# Nanobody variants against immunity protein Imm1

The target was immunity protein Imm1 from Intrasporangiaceae, possibly a single domain of it.

Target sequence: MGETWSMLDDERTLDGTEAAALVSAHVDGGRLTTYFQSDRGRLLTVVSNGVRAMVVLMDGAGDAGEHAVSPGAAGSSDGYVLENGQVDTYEDSDTIPLADAVAAVRSIIDDGGPPSGASWSVDR

Starting nanobody, numbered sequentially along the chain: QVQLQESGGGLVQAGGSLRLSCAASGNISGYFLVGWYRQAPGKEREFVAGIIDEYTLYADSVKGRFTISRDNAKNTVYLQMNSLKPEDTAVYYCAAFILPKGRVYWGQGTQVTVSS

Backbone model:
């Protein structure tokens, strides 16, 4: 009796393996942003630049949420493309390698939260 | 910096309609989520309606009665509220969420009062 997830505005539910594969396939095909929503109203957002990703988990609309971080990373990277075509620049400390983002998506969807030991900033 | 200004609140009879507007004073390309929230006295603030990119989201309590829309040229978000009920009485807030770091900009709120 677990929480169920789908892409935003999609009826089909996904498990963590399917969602992780979808993020990877989107990035490989040039679609750099993917949104997921749960049946409990949570939102999971992945915005990639092809090598790194901004990953945000919100407990609901109106929640500033939390995001994955890379403590100690310096500098910034550009090329993060939102679904509306806007290109953003993020500090590398506020993003994680894409492989780690894919793993976080799997863990959040299958297990309800980020992997143990992952570094996240609570923004709420 | 982004400043949000709500307008359109007021007193209306049950069954009536109001249209709220939220004008942004700054240019935010890439609002992650923009939306409307409300807070009645003695209650926690609750989500009403929002836009993420081109997707609209609604609280169950307002689906079918409220419609959110955006005019990007005017940098303005609207909430059309139809079939209003006394339970909709609240201060309505506009908010814009920008990635990352949970940066959230809130308006000052506009009062909506629905009389029976």
């Amino acid at each position: 009796m677990g929480e169920t997830w789908s892409m935003l505005d999609d009826e089909r539910t996904l498990d963590g393996t399917e969602a992780a594969a979808l993020v990877s396939a989107h990035v490989d095909g040039g679609r750099l942003t993917t949104y997921f929503q749960s049946d409990r109203g949570r939102l999971l957002t992945v915005v990639s630049n092809g090598v790194r990703a901004m990953v945000v988990l919100m407990d609901g609309a109106g929640d500033a949420g939390e995001h994955a971080v890379s403590p100690g990373a310096a500098g910034s990277s550009d090329g993060y493309v939102l679904e509306n075509g806007q290109v953003d620049t993020y500090e590398d400390s506020d993003t994680i390698p894409l492989a780690d983002a894919v793993a976080a998506v799997r863990s959040i969807i299958d297990d309800g939260g980020p992997p143990s030991g992952a570094s996240w900033s609570v923004d709420r | 910096q982004v400043q949000l200004q709500e307008s359109g609140g007021g007193l209306v009879q049950a069954g009536g309609s109001l249209r709220l507007s939220c004008a942004a004073s700054g240019n935010i390309s890439g609002y992650f989520l923009v939306g409307w929230y409300r807070q009645a006295p003695g209650k926690e603030r609750e989500f009403v309606a929002g836009i993420i990119d081109e997707y609209t989201l609604y609280a169950d309590s307002v689906k079918g009665r409220f419609t959110i829309s955006r005019d990007n040229a005017k940098n303005t978000v609207y909430l059309q509220m139809n079939s209003l009920k006394p339970e909709d009485t609240a201060v309505y807030y506009c908010a814009a969420f920008i990635l990352p770091k949970g940066r959230v900009y809130w308006g000052q709120g506009t009062q909506v009062t629905v009389s029976s």

Nothing was assayed; all structures and binding effects were computed predictions.

## V to Y at position 104

Carrying this CDR3 mutation, the binder was predicted to match the parent sequence. V104 had only grazed target A64, whereas tyrosine lay against G62, D63 and A64 and hydrogen-bonded to the A61 backbone. The extra contacts brought no evident benefit, and V104 stayed.

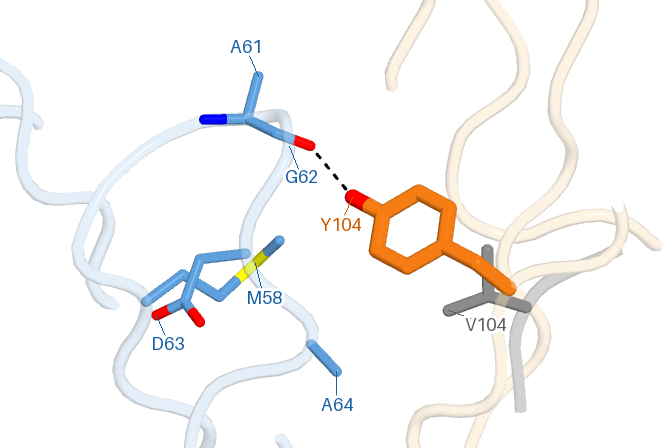
V to Y at position 104 beside target A61 to A64, with the old side chain gray, the new one orange and target residues blue. In every panel, a dashed line is a polar contact in that particular model; the description keeps to bonds found in a majority of the models.

## I to V at position 52

This CDR2 change seemed to hurt predicted binding. I52 had touched target L8 and Y35, but valine, one carbon shorter, reached only Y35. The lost hydrophobic contact probably explained the decline, and I52 stayed.

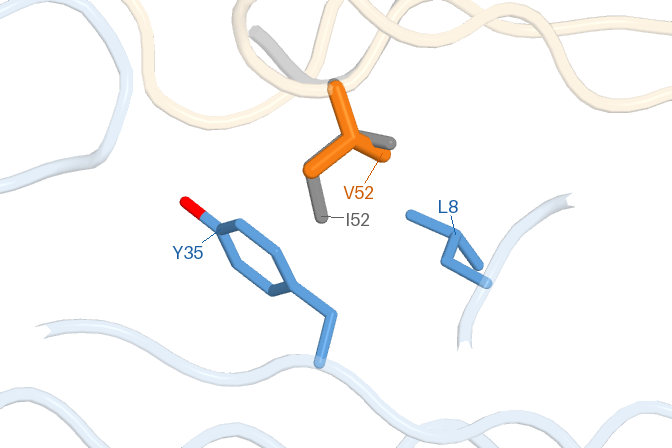
I to V at position 52, with target L8 and Y35.

## F to L at position 32 and Y to W at position 55

The predicted effect of this pair was unfavorable. In CDR1, F32 had covered target Y35, T45 and M58; leucine kept only Y35. In CDR2, tryptophan preserved the tyrosine's contacts with target L8, D9, Y35 and E83 but lost its hydrogen bond to E83. Either mutation could have been responsible, and neither was kept.

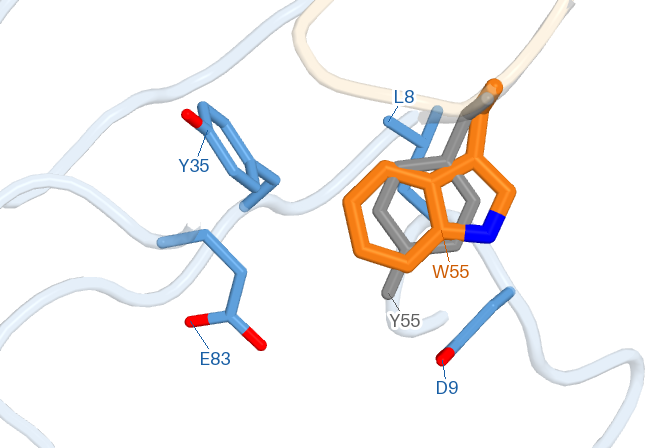
Y to W at position 55, with target L8, D9, Y35 and E83.

## F to N at position 97

This variant was modelled to bind about as well as the parent sequence. In CDR3, F97 had rested against target M58, G62 and A64, while asparagine merely brushed D63 and A64. The ring apparently contributed less than its contacts suggested, though it was retained.

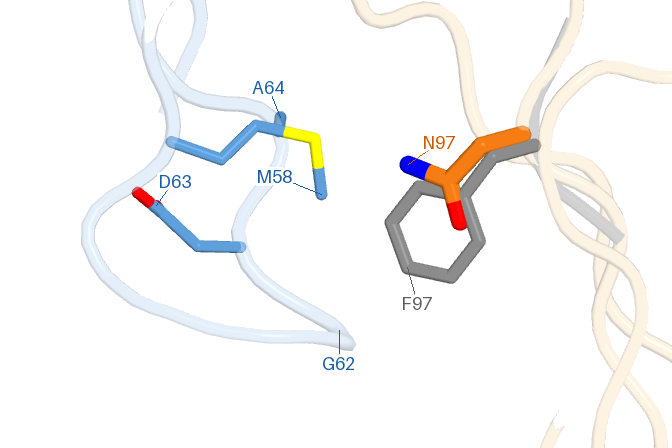
F to N at position 97, with target M58, G62, D63 and A64.

## L to H at position 33

Relative to the parent sequence, this CDR1 variant was predicted to bind about the same. L33 had skimmed target L43 and A61, and histidine settled against A61. The binder gained contacts with target N84 and H67, but its F32 left target Y35 and T45. These shifts may have cancelled out, and L33 stayed.

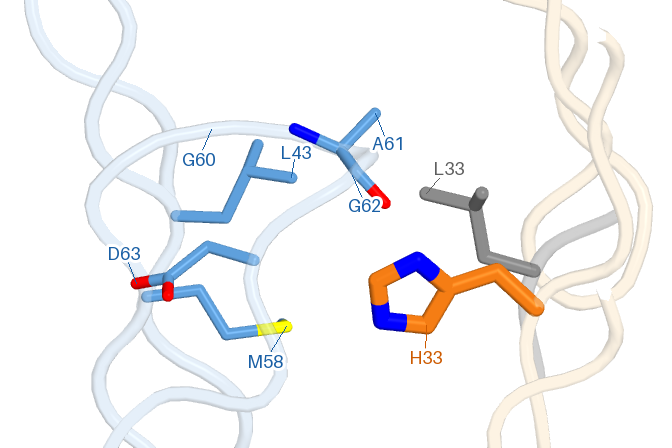
L to H at position 33, with target L43, M58, A61 and G62.

## I to T at position 52

With threonine here, the binder's predicted interaction was far weaker than that of the parent sequence. The isoleucine contacts with target L8 and Y35 gave way to a complex that could not be modelled reliably. A short, polar side chain probably suited this hydrophobic patch poorly, and it was rejected.

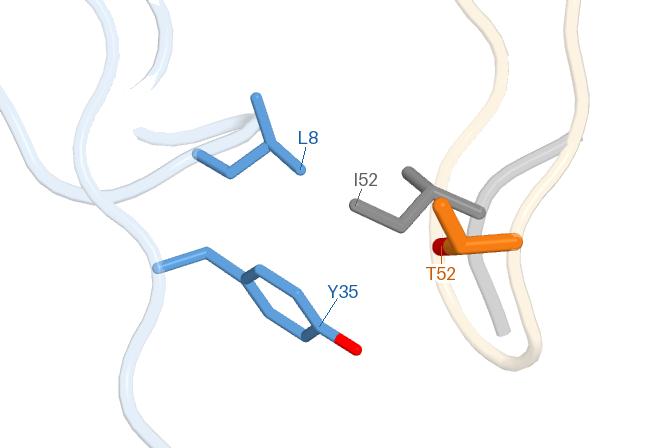
I to T at position 52, with target L8 and Y35.

## I to P at position 52

Proline seemed to hurt predicted binding severely, again leaving the binder's placement uncertain. Its ring may have both fallen short of target L8 and Y35 and distorted the CDR2 backbone. I52 remained.

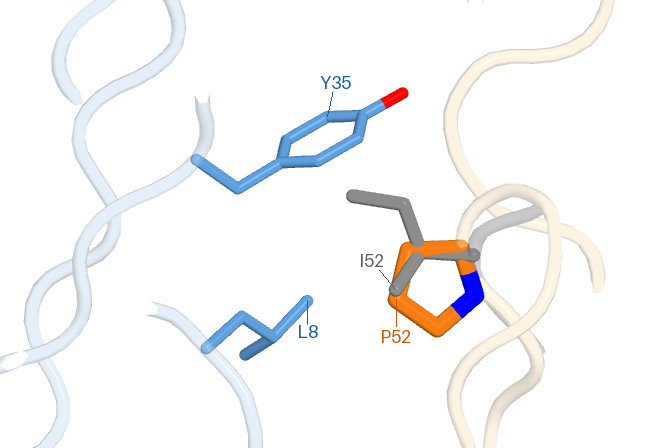
I to P at position 52, with target L8 and Y35.

## S to G at position 29 and G to F at position 102

The computed verdict on this pair was favorable. In CDR3, G102 had scarcely met target A64 and D123, whereas phenylalanine nestled against M54, H67, D94 and D123. In CDR1, S29 had grazed target Q86, and glycine grazed N84 as well. Binder D53 and E54 also engaged target N84. The added ring was a plausible contributor, but neither mutation was tested alone. Both entered the parent sequence.

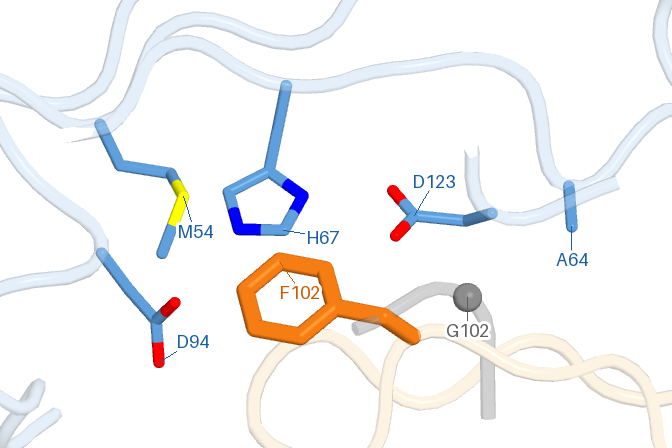
G to F at position 102, with target M54, H67, D94 and D123.

## V to Y at position 104, with G29 and F102 present

This variant was a better predicted binder than the parent sequence and replaced it. Valine had contacted only target A64, while tyrosine spread across G62, D63 and A64, although binder F32 lost target M58. The same mutation had been neutral earlier, so its value apparently depended on the surrounding sequence; the contacts did not reveal why.

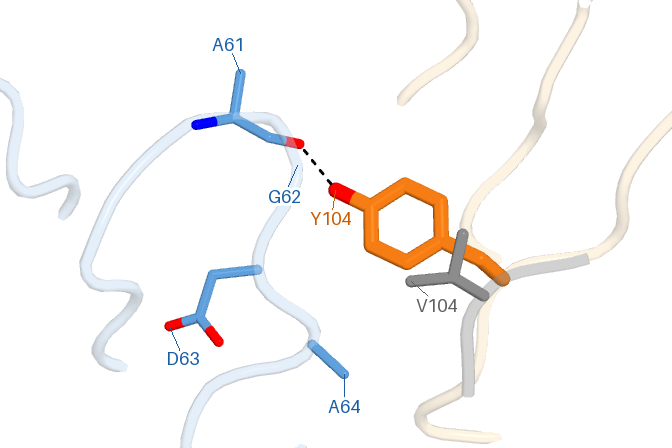
V to Y at position 104, with target G62, D63 and A64.

## G to S at position 30

Relative to the parent sequence, this CDR1 variant was expected to bind much the same. The G30 backbone had hydrogen-bonded to target Q86, which serine touched only lightly. That bond seemed dispensable, but serine offered no gain and G30 stayed.

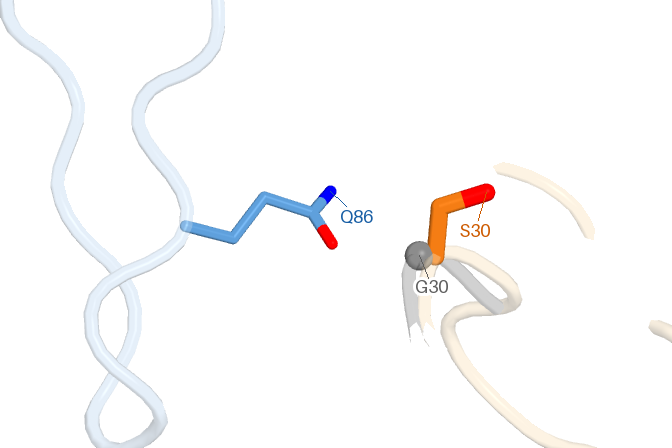
G to S at position 30, with target Q86.

## Y to F at position 55

Carrying phenylalanine, the binder roughly equalled the parent sequence in predicted strength. The ring still met target L8, D9 and Y35 but lost E83, including the hydrogen bond. The tyrosine hydroxyl therefore appeared to add little. Y55 was retained.

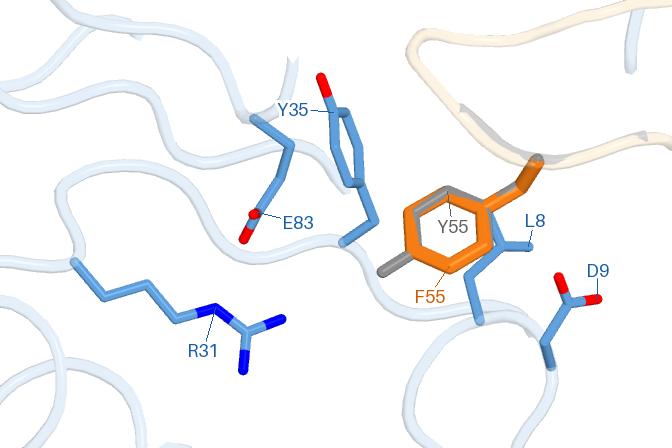
Y to F at position 55, with target L8, D9, Y35 and E83.

## Y to N at position 104

This change seemed to hurt in the prediction. Tyrosine had covered target G62, D63 and A64, whereas asparagine made no lasting contact. A broad ring probably suited this loop of mostly small residues, and Y104 stayed.

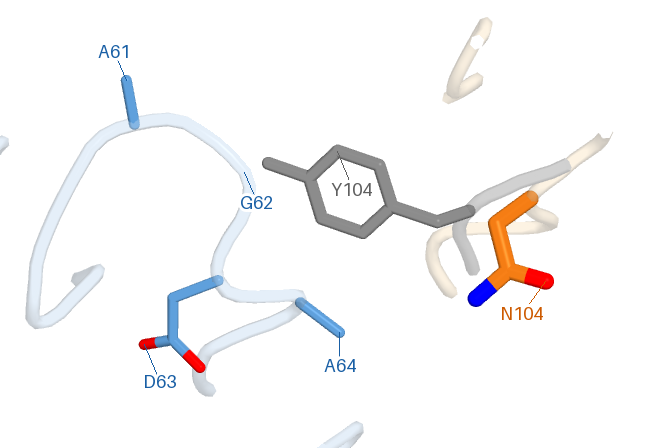
Y to N at position 104, with target G62, D63 and A64.

## F to Y at position 102

The predicted effect was unfavorable, and F102 stayed. Both rings touched target M54, H67, D94 and D123, so the contacts did not explain the difference. Possibly the hydroxyl gave up water without finding a hydrogen-bond partner.

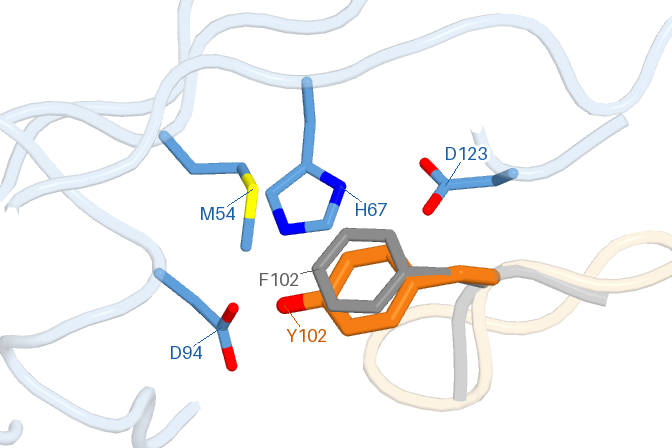
F to Y at position 102, with target M54, H67, D94 and D123.

## L to W at position 99

This CDR3 variant was a worse predicted binder than the parent sequence. Leucine had touched target M54, and tryptophan added strand residues T45, V47 and V56, but binder P100 lost target Y90. The bulky ring may have nudged CDR3 out of place. L99 remained.

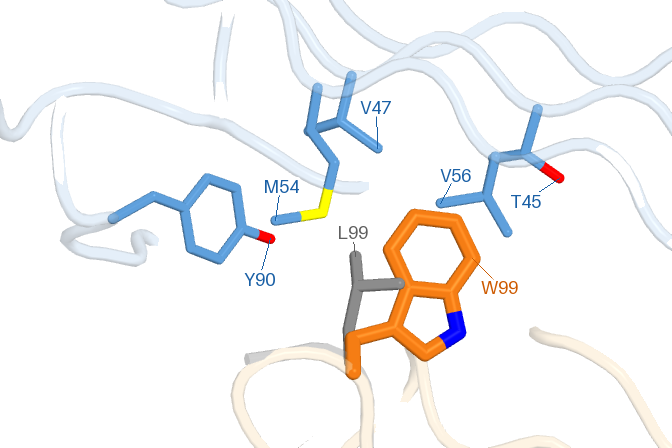
L to W at position 99, with target T45, V47, M54, V56 and Y90.

## I to L at position 52

Relative to the parent sequence, this variant was predicted to bind better. I52 by now touched only target Y35, whereas leucine also reached L8, and neighboring binder D53 gained target L82. Leucine kept the hydrophobic bulk while branching farther from the backbone, which may have improved the fit. It was carried forward.

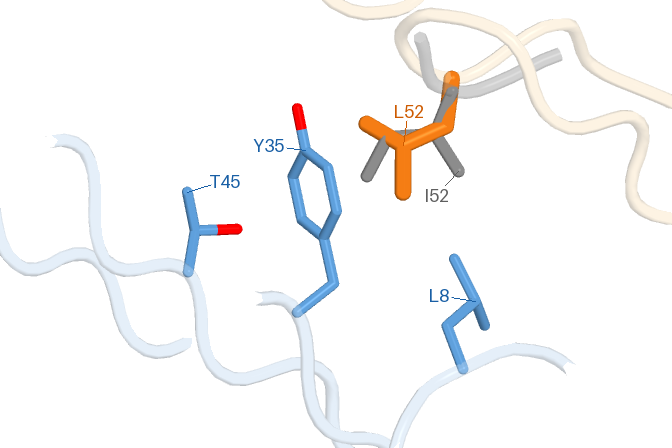
I to L at position 52, with target L8, Y35 and T45.

## L to V at position 99

With valine, the modelled interaction matched that of the parent sequence. Both side chains lay against target M54 and Y90, suggesting that a smaller aliphatic residue sufficed. Binder P100 again lost target Y90, so that loss alone was unlikely to explain the tryptophan result. L99 stayed.

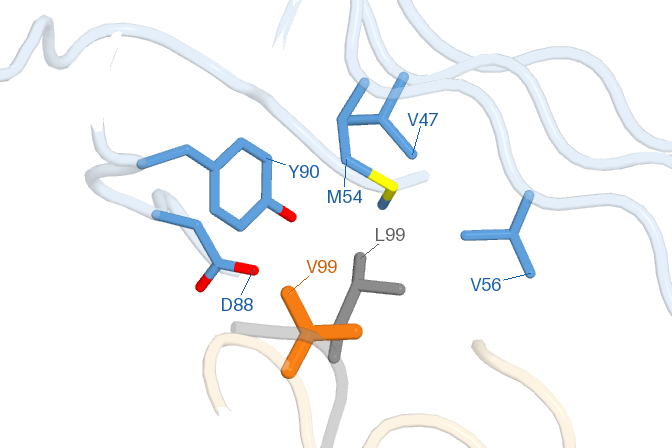
L to V at position 99, with target V47, M54, V56 and Y90.

## Y to N at position 31 and L to R at position 99

Together these changes seemed to hurt predicted binding. In CDR1, Y31 had made no persistent contact, while asparagine touched target L82 and hydrogen-bonded to N84 and Q86. Arginine kept the leucine's contact with target M54 but lost Y90. A charge among hydrophobic residues may have outweighed the new bonds, although the two effects were not separated. Neither was kept.

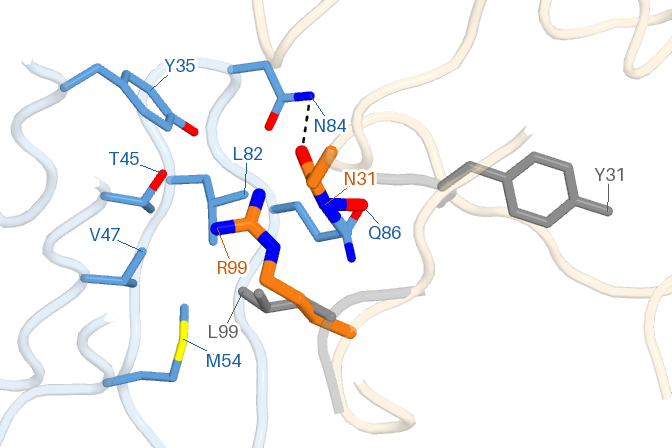
L to R at position 99 and Y to N at position 31, with target M54, L82, N84 and Q86.

## Y to H at position 55

The computed call was favorable. Histidine kept the tyrosine's contacts with target L8, D9, Y35 and E83, and hydrogen-bonded to D9 as well as E83. Binder E54 also no longer sat close to the like charge of target E83. A compact polar ring probably suited the two acidic residues, and H55 joined the parent sequence.

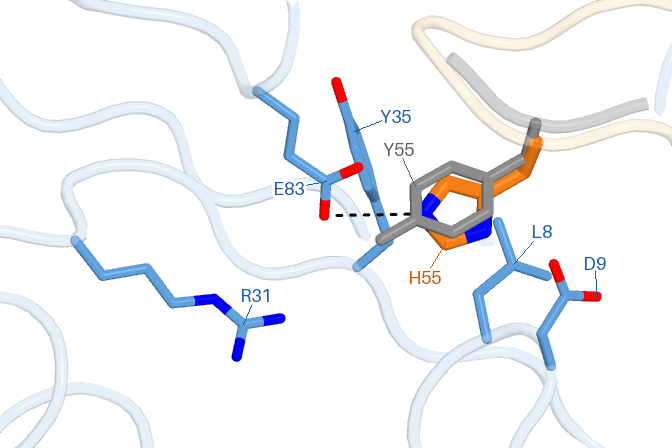
Y to H at position 55, with target L8, D9, Y35 and E83.

## D to L at position 53 and F to L at position 102

This variant was a poorer predicted binder than the parent sequence. Despite the nearby negative charge of target E83, binder D53 in CDR2 had hydrogen-bonded to target Y35 and the E83 and N84 backbone; leucine kept only a contact with L82. At position 102, leucine retained target M54, H67 and D94 but lost D123. Either loss could have mattered, and both mutations were dropped.

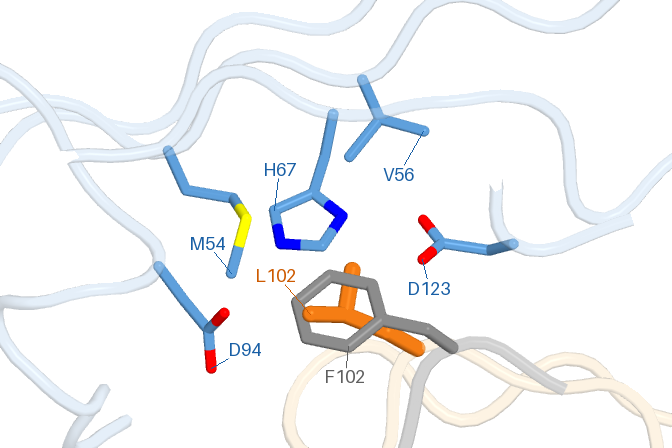
F to L at position 102, with target M54, H67, D94 and D123.

## The final design and the target's preferences

The best design carried G29, L52, H55, F102 and Y104. It was predicted to bind far better than the starting nanobody, with a confidently modelled interface.

Final sequence: QVQLQESGGGLVQAGGSLRLSCAASGNIGGYFLVGWYRQAPGKEREFVAGILDEHTLYADSVKGRFTISRDNAKNTVYLQMNSLKPEDTAVYYCAAFILPKFRYYWGQGTQVTVSS

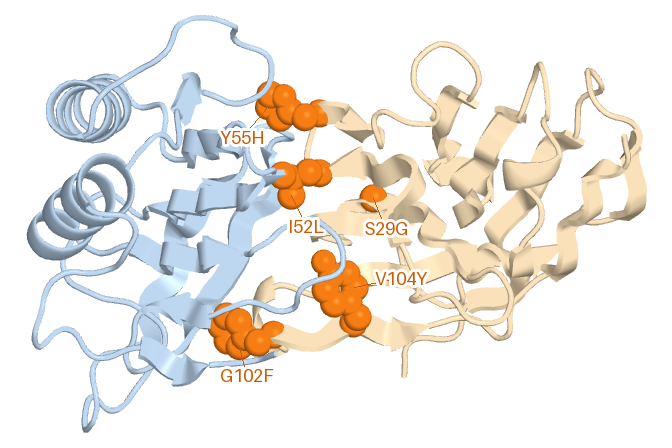
The final complex, with the target pale blue, the binder pale orange and side chains that differ from the start as orange spheres.

In CDR2, the predictions favored a full-sized aliphatic residue at position 52 against target Y35, preferably leucine, although its L8 contact did not persist in the final model. At position 55 they favored histidine, bonding to target D9 and E83. In CDR3, they favored phenylalanine at 102 against target M54, H67, D94 and D123, tyrosine at 104 across target G62 to A64 once G29 and F102 were present, and leucine or valine at 99 beside target M54 and Y90.

Binder F32 and D53 both met target Y35 and looked worth keeping, though each was changed only in a pair. Framework Y37 and F47 rested against target A61 and went untested, while positions 30, 33 and 97 tolerated the substitutions tried. The predictions disfavored valine and especially threonine or proline at 52, tryptophan at 99, tyrosine at 102 and asparagine at 104. More contacts alone did not reliably improve predicted binding.